User: The target is a DUF1653 domain-containing protein from the Terrabacteria group. Its site mixes charged side chains, small hydrophobic patches and exposed backbone, so a binder has to replace the water around polar groups while covering the greasy ones. How does this antibody Fv approach that?

Target: MREIEENKTYRHFKGNVYKVLFIGNDSEKTDENGNPVKVVIYKSNHDGKIWVRPYDNFISKVDKEKYPSAEQEYRFEMVD

Starting Fv: VH: DVQLQESGPSLVKPSQTLSLTCSVTGDSVTTNGWSWIRKFPGNRLEYMGYVNDEGNSYYNPSLKSRISITRDTSKNQYYLDLNSVTTEDTATYYCANRLLYYWGQGTLVTVSA VL: DIVLTQSPATLSVTPGNSVSLSCRASQSVASLLHWYQQKSHESPRLLIKAASTLASGIPSRFSGSGSGTDFTLSINSVETEDFGMYFCQQSFNWPLTFGGGTKLEIK

Computed backbone of the complex, before any changes:
């Protein structure tokens, strides 16, 4: 299982580059074990916009049926 | 395999709009991003911009007021429009995927009175 | 914009010898530095992605190294088919930028 590191730079498989700022907890959602759903807060190198998505989505693999020409295995891959 | 083919005029007069088409086979314009790049005389390459898989376009700031990149999902094509051209826009124009792994053959466009 | 400076501008080599081409970035691009070859009358061809990963179908005599600001493309035992232009390109920041190129020519 992959571990995401704060303050590291990741490339999205579509080509945009982001810096992970924080790993946080969703204040209103829990997982099947009763723990808060983890989220990744990250910043675009393109325009500086700050985004959030669920941790499990951030570490997930590219859907190669939907994106058959994608060469990156994971949706986000560390570059530093 | 992904294949890209540029088409359009080879000669454009100054102040007119340069319009090019890229035809994509082997992938969909709706599942990937697609770029335009140009190579000037003297071997200088410039990344012009791209349209993403959602149809949103992003442009090199050096061209922002003059450039438009659009797509037609029914034809699996995307387009470059460059307004108000000058002789300095004479270049070989390439289409490519967003990551620049696959390139078209290139088309020379000369801007001349 | 991130400026990529390639050196030398022209490199003359006898086939069979090895060469290294330099690309220096004006600021860190992490590992997001890519190398392309362009022969006369052809489109650019990806050689190395992400500093050191050999692209599909590229001979193993090509290799890349570096991170941050200093990058090297190495060609071990240059073959006659290797002569042409070589460009580096960064994908770390917008807009994407290319180096000015190195011409590899027969000595």
């Amino acid at each position: 299982m992959r571990e995401i590191e704060e303050n590291k730079t990741y490339r999205h498989f579509k080509g945009n580059v982001y810096k992970v700022l924080f790993i946080g907890n969703d204040s209103e959602k829990t997982d099947e074990n009763g723990n808060p759903v983890k989220v990744v807060i990250y910043k675009s190198n393109h325009d500086g916009k700050i985004w959030v998505r669920p941790y499990d989505n951030f570490i997930s693999k590219v859907d190669k049926e939907k994106y058959p020409s994608a060469e990156q295995e994971y949706r986000f891959e560390m570059v530093d | 395999d992904v294949q890209l083919q540029e088409s359009g005029p080879s000669l454009v007069k100054p102040s007119q709009t340069l319009s090019l088409t890229c035809s994509v086979t082997g992938d969909s314009v709706t599942t990937n991003g697609w770029s335009w790049i140009r190579k000037f005389p003297g071997n200088r390459l410039e990344y012009m911009g791209y349209v993403n898989d959602e149809g949103n376009s992003y442009y090199n700031p050096s061209l922002k007021s003059r450039i438009s990149i659009t797509r037609d999902t029914s034809k699996n094509q995307y387009y470059l429009d460059l307004n108000s051209v000058t002789t300095e826009d004479t270049a070989t124009y390439y289409c490519a995927n967003r990551l620049l792994y696959y390139w078209g053959q290139g088309t020379l466009v000369t801007v001349s009175a | 914009d991130i400026v990529l400076t390639q050196s030398p501008a022209t490199l003359s080599v006898t086939p069979g010898n090895s060469v290294s081409l330099s690309c220096r970035a004006s600021q860190s691009v992490a590992s997001l530095l890519h190398w392309y070859q362009q022969k006369s009358h052809e489109s650019p061809r990806l050689l190395i992605k992400a500093a050191s990963t050999l692209a599909s179908g590229i001979p193993s005599r090509f290799s890349g190294s570096g991170s941050g600001t200093d990058f090297t493309l190495s060609i071990n035992s240059v073959e006659t088919e290797d002569f042409g232009m070589y460009f580096c390109q960064q994908s770390f920041n917008w807009p994407l930028t290319f180096g000015g190129g190195t011409k590899l020519e027969i000595k």

Reply: Nothing here is measured in a lab; the structures and the effects of mutations are all computed. With each chain numbered sequentially, VL covers target V17 and V79 and reaches N45 and H46. VH meets target K14, N16, S69 and E71, largely through polar contacts.

User: The first candidate changes VL S to Y at position 31 and N to L at position 93. The serine hydrogen-bonds to target V79's backbone, and the asparagine grazes target N45. Should this count as a gain in binding?

Reply: No, it is predicted to lose a great deal. VL Y31 keeps the backbone-to-backbone bond and rests against V79, but lacks serine's additional hydrogen bond. VL L93 lies against N45. Either the missing bond or a greasy group beside a polar one could be responsible.

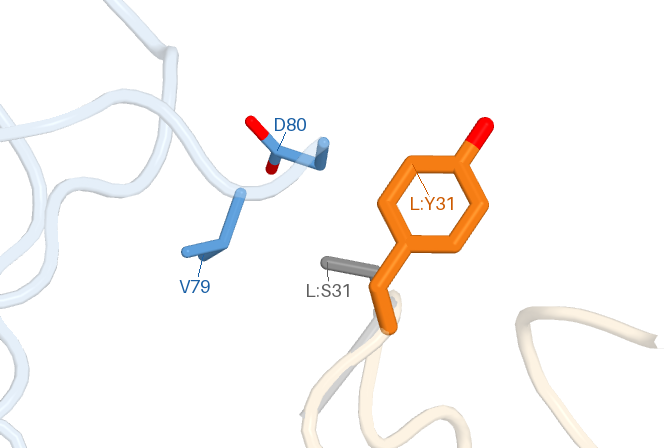
VL S to Y at position 31 near target V79 and D80, with the old side chain gray, the new one orange and target residues blue. The close-ups each come from a single predicted structure, whose polar contacts are dashed; the description keeps to bonds found in a majority of the models.

User: Take VL S to R at position 31, that same serine, with A to L at position 50, where alanine skims target R11. Stronger or weaker?

Reply: Stronger, by prediction, and this becomes the working design. VL R31 keeps the backbone pairing with target V79, lies against it and hydrogen-bonds to target M78's backbone. VL L50 covers R11, while VL A30 leaves V79. The longer side chains probably reach surface that the short ones cannot.

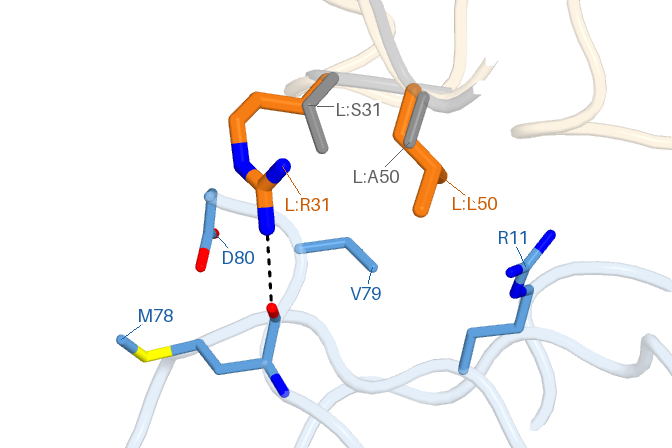
VL S to R at position 31 and A to L at position 50, with target R11, M78 and V79.

User: Keep or toss VH T to M at position 31 with VL L to Q at position 32? The threonine brushes target K66 and Y67; the leucine sits on target V17 and V79.

Reply: Toss; predicted binding worsens sharply. VL Q32 still meets both valines, VH M31 only brushes K66, and VH D27 and N32 lose their hydrogen bonds to target S69. A polar amide plausibly suits the valines poorly, though either mutation could contribute.

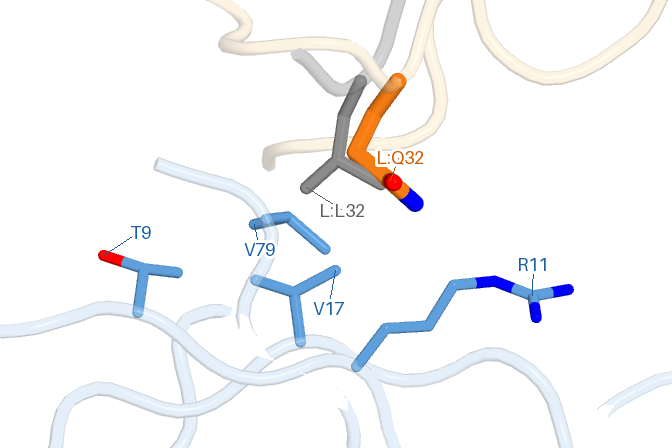
VL L to Q at position 32, with target V17 and V79.

User: Is it harmful or helpful to combine VH N to S at position 52 with VL V to I at position 29 and N to D at position 93? Only VL N93 touches the target, lightly, at N45.

Reply: Neither; the prediction is roughly neutral, and the mutations are not carried forward. VL D93 still grazes N45 and the other two make no lasting contact, which may be why little changes.

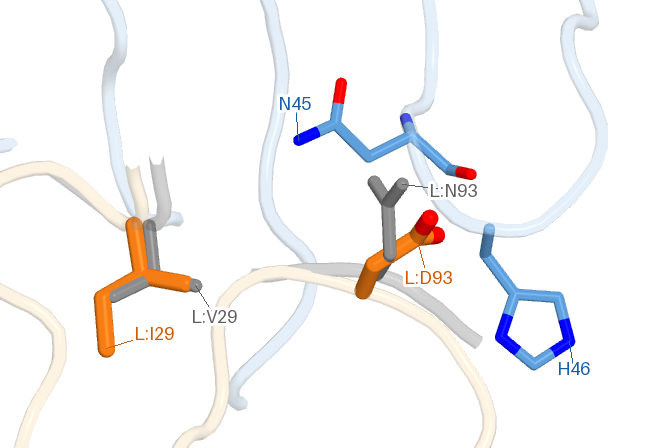
VL N to D at position 93 and V to I at position 29, with target N45 and H46.

User: Is VH T to I at position 31 with VL L to F at position 32 worth pursuing? Again, the threonine skims target K66 and Y67, and the leucine covers the two target valines.

Reply: No, it is expected to bind far worse. The complex has no reliable modelled arrangement, so new contacts cannot be read. Crowding by the phenyl ring is only a guess.

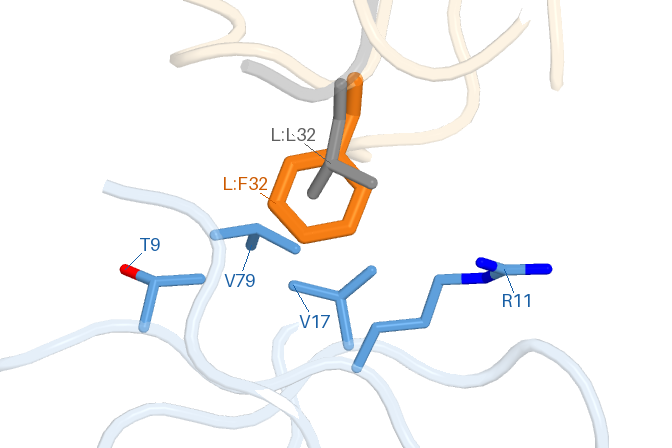
VL L to F at position 32, with target V17 and V79.

User: Consider VH R to P at position 98, with VL R to K at position 31 and L to A at position 50. VH R98 lies on target G15 and hydrogen-bonds to N16; the VL pair holds target M78, V79 and R11. Is this a gain?

Reply: No, a large predicted loss. VH P98 and VL A50 make no lasting contact, and VL K31 merely grazes V79. Giving up several anchors together probably explains it, and proline may also distort the loop.

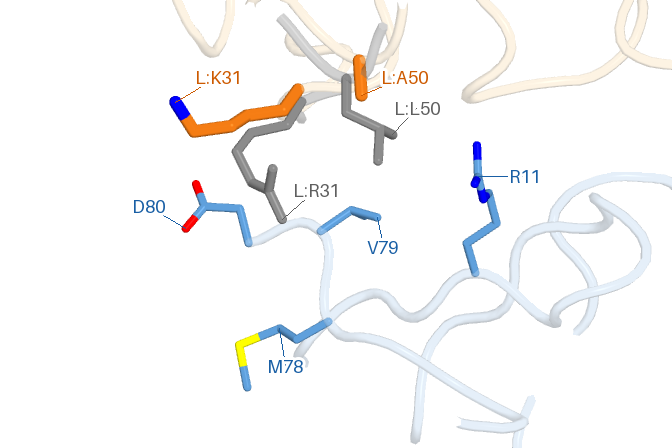
VL R to K at position 31 and L to A at position 50, with target R11, M78 and V79.

User: Suppose VH takes D to S at position 53, replacing a salt bridge partner of target K14. VL takes R to G at position 31 and L to G at position 50, which contact target M78, V79 and R11. Stronger or weaker?

Reply: Much weaker, as modelled. VH S53 hardly reaches K14, VL G31 keeps only the backbone pairing, and VL G50 loses touch. Lost charge pairing, lost packing and floppier loops could all contribute.

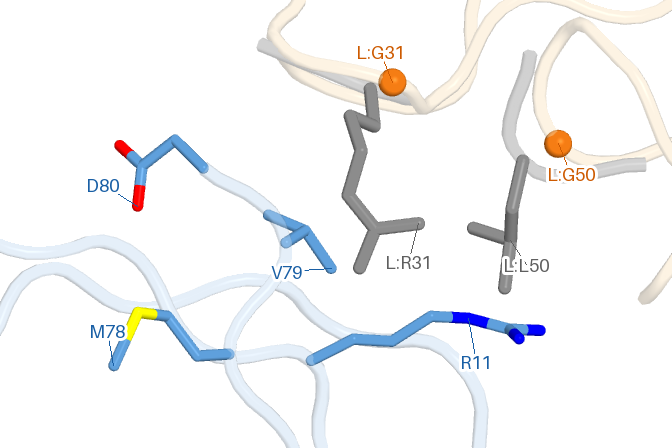
VL R to G at position 31 and L to G at position 50, with target R11, M78 and V79.

User: Keep or toss VH N to D at position 56 and Y to S at position 101, plus VL V to I at position 29? Only the tyrosine engages the target, hydrogen-bonding to R11 and leaning on E71.

Reply: Keep; predicted binding improves, and all three enter the working design. VH S101 hydrogen-bonds to E71, and VH L99 now settles against that glutamate. A small hydroxyl side chain may fit here better than a ring. The other two still lack steady contacts, but could act indirectly.

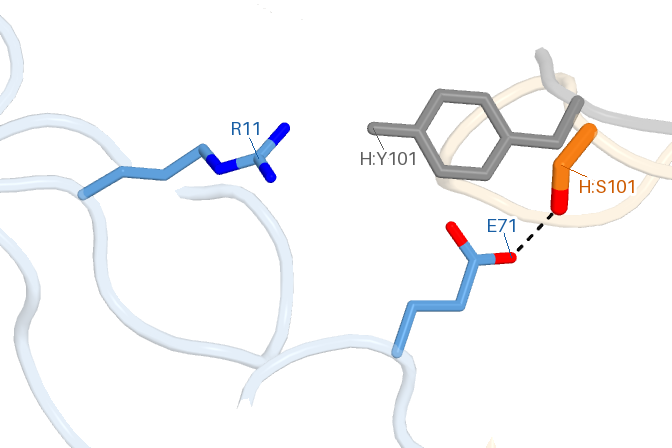
VH Y to S at position 101, with target R11 and E71.

User: Is VH Y to N at position 50, with VL R to S at position 31 and S to N at position 91, harmful or helpful? The tyrosine grazes target N16, the arginine holds target M78 and V79, and the serine skims target V17 and H46.

Reply: Very harmful in the prediction. VH N50 loses contact, VL S31 bonds to V79 but not M78, and VL N91 brushes target G15 and V17. VH R98 also leaves G15, and VH L99 leaves target E71, suggesting a disturbance across the interface.

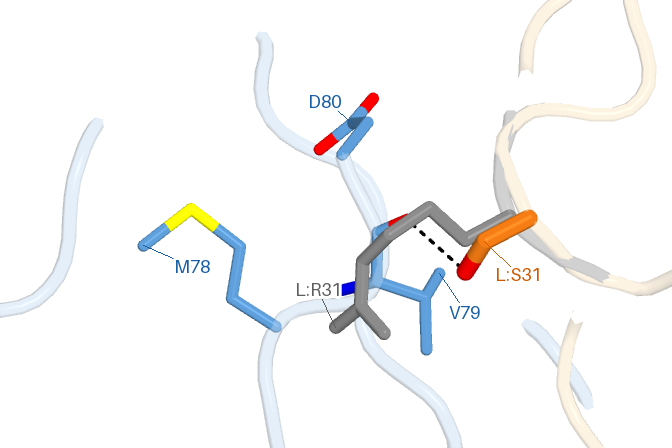
VL R to S at position 31, with target M78, V79 and D80.

User: Is VH G to T at position 26 with S to Y at position 101 worth pursuing? The glycine has no regular partner; the serine bonds to target E71.

Reply: No, computed binding is worse. VH Y101 regains its bond to target R11 and leans on E71, but VH L99 loses that glutamate. With VH T26 still out of contact, this supports a preference for serine at 101 without proving it.

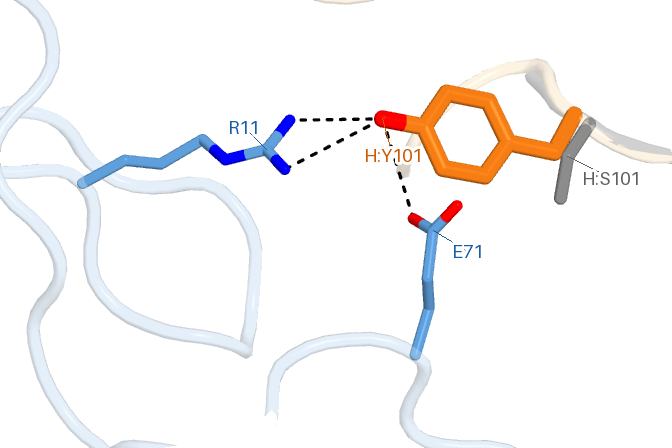
VH S to Y at position 101, with target R11 and E71.

User: Does VH T to I at position 31 with Y to N at position 102 gain binding? The threonine brushes target K66 and Y67; the tyrosine has no stable contact in the working design.

Reply: No, predicted binding is about level, so the working design stands. VH I31 nestles against Y67, perhaps offsetting contacts lost at target S69 and E71, and VH N102 stays unengaged. Tolerance of this isoleucine points toward VL F32 as the problem in the earlier pairing.

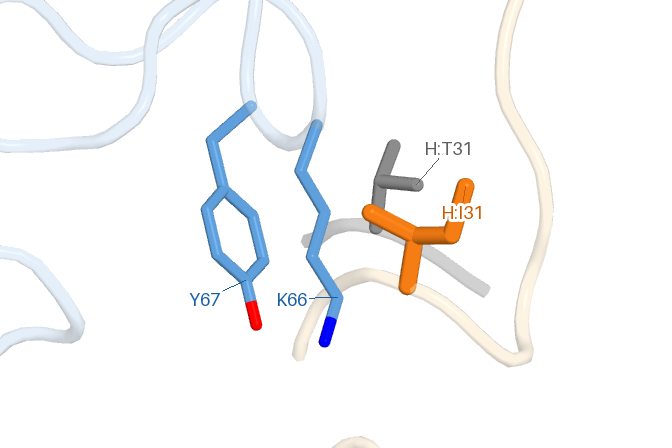
VH T to I at position 31, with target K66 and Y67.

User: With VL N to D at position 93 and W to M at position 94, is the candidate stronger or weaker? The asparagine skims target N45 and H46, and the tryptophan rests on H46.

Reply: It is predicted to be stronger, and both join the working design. The new residues touch the same partners, and VL R31 even loses one hydrogen bond to target V79, so the contacts do not explain the gain. Flexible methionine may fit the histidine more comfortably.

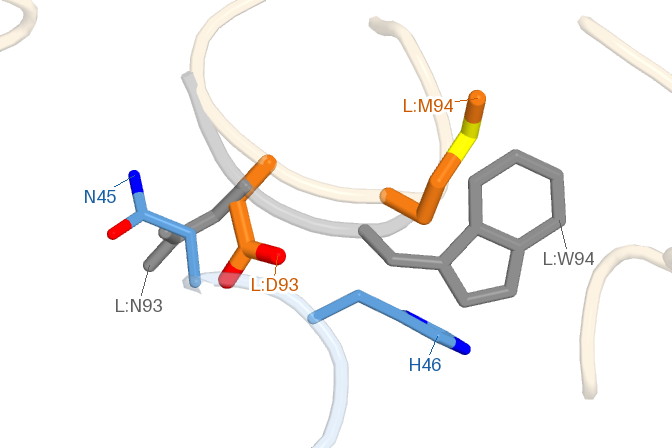
VL N to D at position 93 and W to M at position 94, with target N45 and H46.

User: Keep or toss VH D to P at position 53 with VL F to Y at position 92? The aspartate pairs with target K14; the phenylalanine lies against target N45 and bonds to it through its own backbone.

Reply: Toss; expected binding worsens. VL Y92 preserves both contacts. VH P53 touches K14 without a charge, and VH E54 takes over the salt bridge. That substitute may be inadequate, or the added hydroxyl may carry a cost.

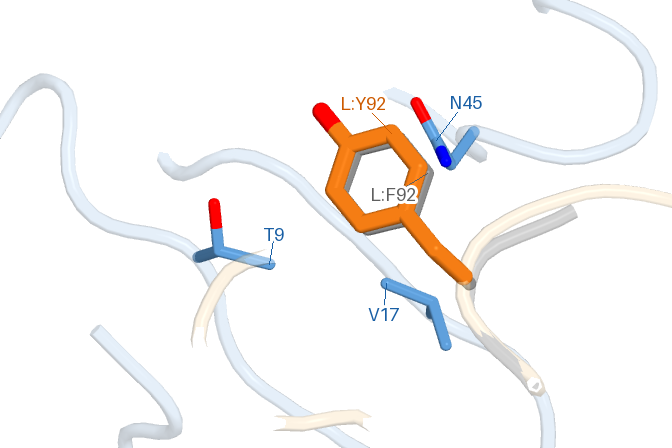
VL F to Y at position 92, with target T9, V17 and N45.

User: Is VH R to Y at position 98 with VL A to L at position 30 harmful or helpful? The arginine engages target G15 and N16, and the alanine now sits against target D80.

Reply: Harmful, by a wide predicted margin. VH Y98 contacts target G15, N16 and H46, hydrogen-bonding to the last two, and VL L30 shifts onto target T9 and V79. Yet VH hydrogen bonds to target S69 and E71 vanish. The bulky replacements may gain local contacts at the expense of the overall fit.

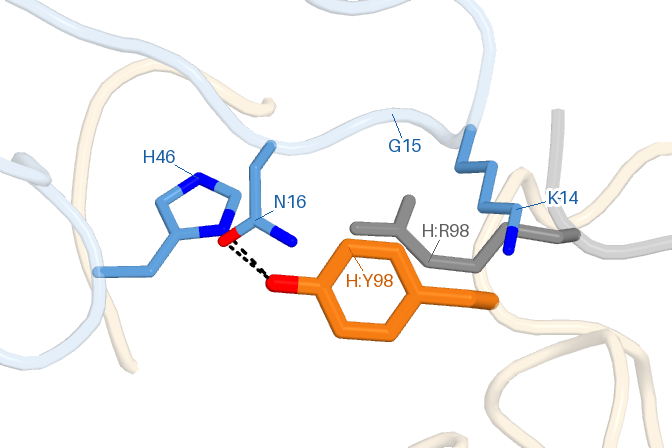
VH R to Y at position 98, with target G15, N16 and H46.

User: Is VH N to W at position 97 with VL D to Y at position 93 worth pursuing? The asparagine hydrogen-bonds to target E71; the aspartate grazes target N45 and H46.

Reply: No, modelled binding is far worse. VH W97 presses on target S69 and E71 without that bond, VL Y93 skims N45, and VL F92 loses its backbone bond to N45. Large rings seem poor replacements at these polar spots.

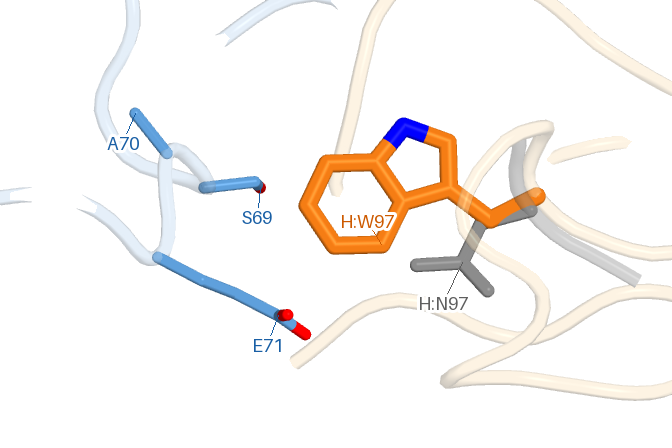
VH N to W at position 97, with target S69, A70 and E71.

User: Take VH L to S at position 99, with VL L to P at position 50 and S to T at position 91. The leucines cover target E71 and R11 respectively, and the serine brushes target V17. Should this count as a gain?

Reply: No, predicted binding falls steeply. VH S99 hydrogen-bonds to E71, but VH N97 stops doing so. VL P50 only grazes R11, and VL T91 skims R11 and V17. Losing the packing of both leucines is a likely cost.

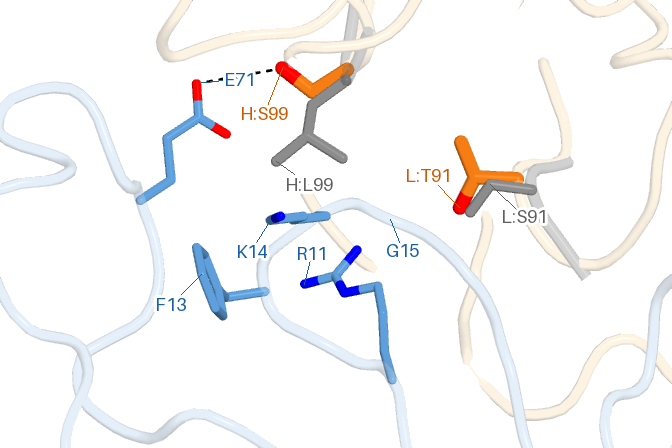
VH L to S at position 99 and VL S to T at position 91, with target R11, G15 and E71.

User: Stronger or weaker with VH Y to I at position 50, plus VL A to P at position 30 and F to W at position 92? The old residues respectively graze target N16, rest on D80 and hold N45.

Reply: Far weaker, by prediction. VH I50 loses contact, VL P30 stays on D80, and VL W92 moves to target T9 and V17, abandoning N45 and its hydrogen bond. The larger ring may displace the loop, though its effect is not isolated.

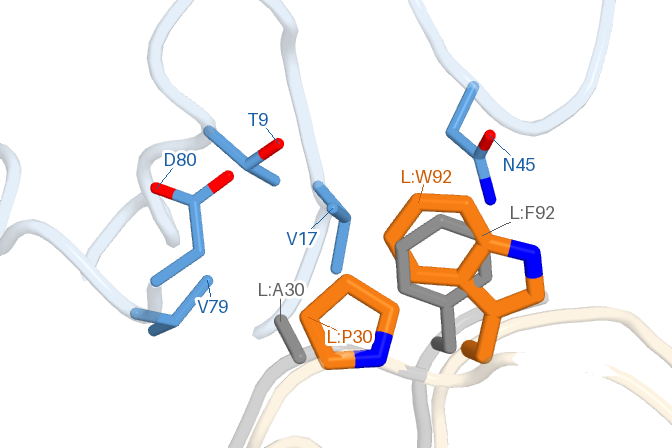
VL F to W at position 92 and A to P at position 30, with target T9, V17, N45 and D80.

User: Keep or toss VH T to I at position 31, with VL R to K at position 31 and L to A at position 50? The threonine skims target K66 and Y67; the VL pair holds target M78, V79 and R11.

Reply: Toss; computed binding worsens. VH I31 rests on Y67 and VL K31 retains V79, but the M78 bond and R11 packing disappear, as does VH N97's bond to target E71. Lysine keeps the charge but may lack arginine's hydrogen-bonding reach, and alanine seems too short.

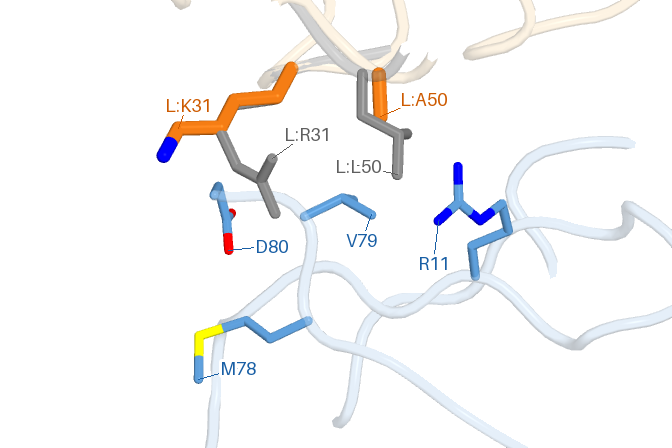
VL R to K at position 31 and L to A at position 50, with target R11, M78 and V79.

User: Which design comes out best overall?

Reply: The current working design, predicted to bind far better than the start, with a confidently modelled interface. VH carries N to D at position 56 and Y to S at position 101. VL carries V to I at position 29, S to R at position 31, A to L at position 50, N to D at position 93 and W to M at position 94.

Final Fv: VH: DVQLQESGPSLVKPSQTLSLTCSVTGDSVTTNGWSWIRKFPGNRLEYMGYVNDEGDSYYNPSLKSRISITRDTSKNQYYLDLNSVTTEDTATYYCANRLLSYWGQGTLVTVSA VL: DIVLTQSPATLSVTPGNSVSLSCRASQSIARLLHWYQQKSHESPRLLIKLASTLASGIPSRFSGSGSGTDFTLSINSVETEDFGMYFCQQSFDMPLTFGGGTKLEIK

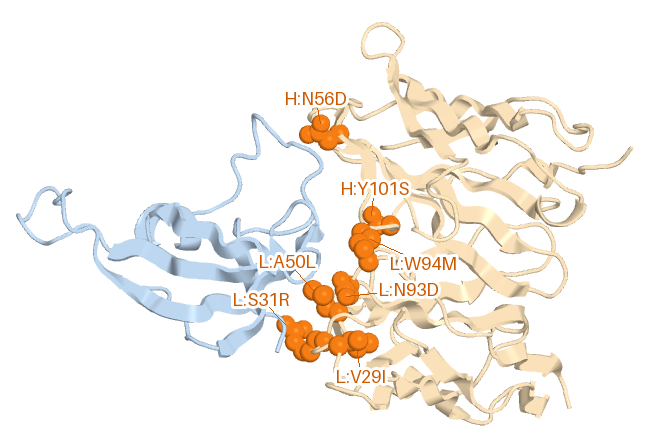
The whole final complex, with the target pale blue, the binder pale orange and side chains that differ from the start as orange spheres.

User: What does this target want from a binder?

Reply: Because the mutations come in groups, individual preferences are inferences. In VL, the predictions favor arginine at 31 to bond with the backbone of target M78 and V79, leucine at 32 over target V17 and V79, and leucine at 50 against target R11. They also favor phenylalanine at 92 beside target N45, followed by aspartate at 93 and a methionine at 94 that rests on target H46.

In VH, they favor aspartate at 53 for target K14 and arginine at 98 for target G15 and N16, while D27 bonds to target S69. Target E71 is best served by small hydrogen-bond donors, VH N97 and S101, with VH L99 packed alongside.

The predictions disfavor new aromatic rings at VH 97 and 98 or VL 31 to 33's contact positions, 31 and 32, as well as bulkier residues at VL 92 and 93. They also count against a polar residue over the valines, and against trading contact side chains for glycine or proline. Extra contacts tend not to pay when they displace existing hydrogen bonds.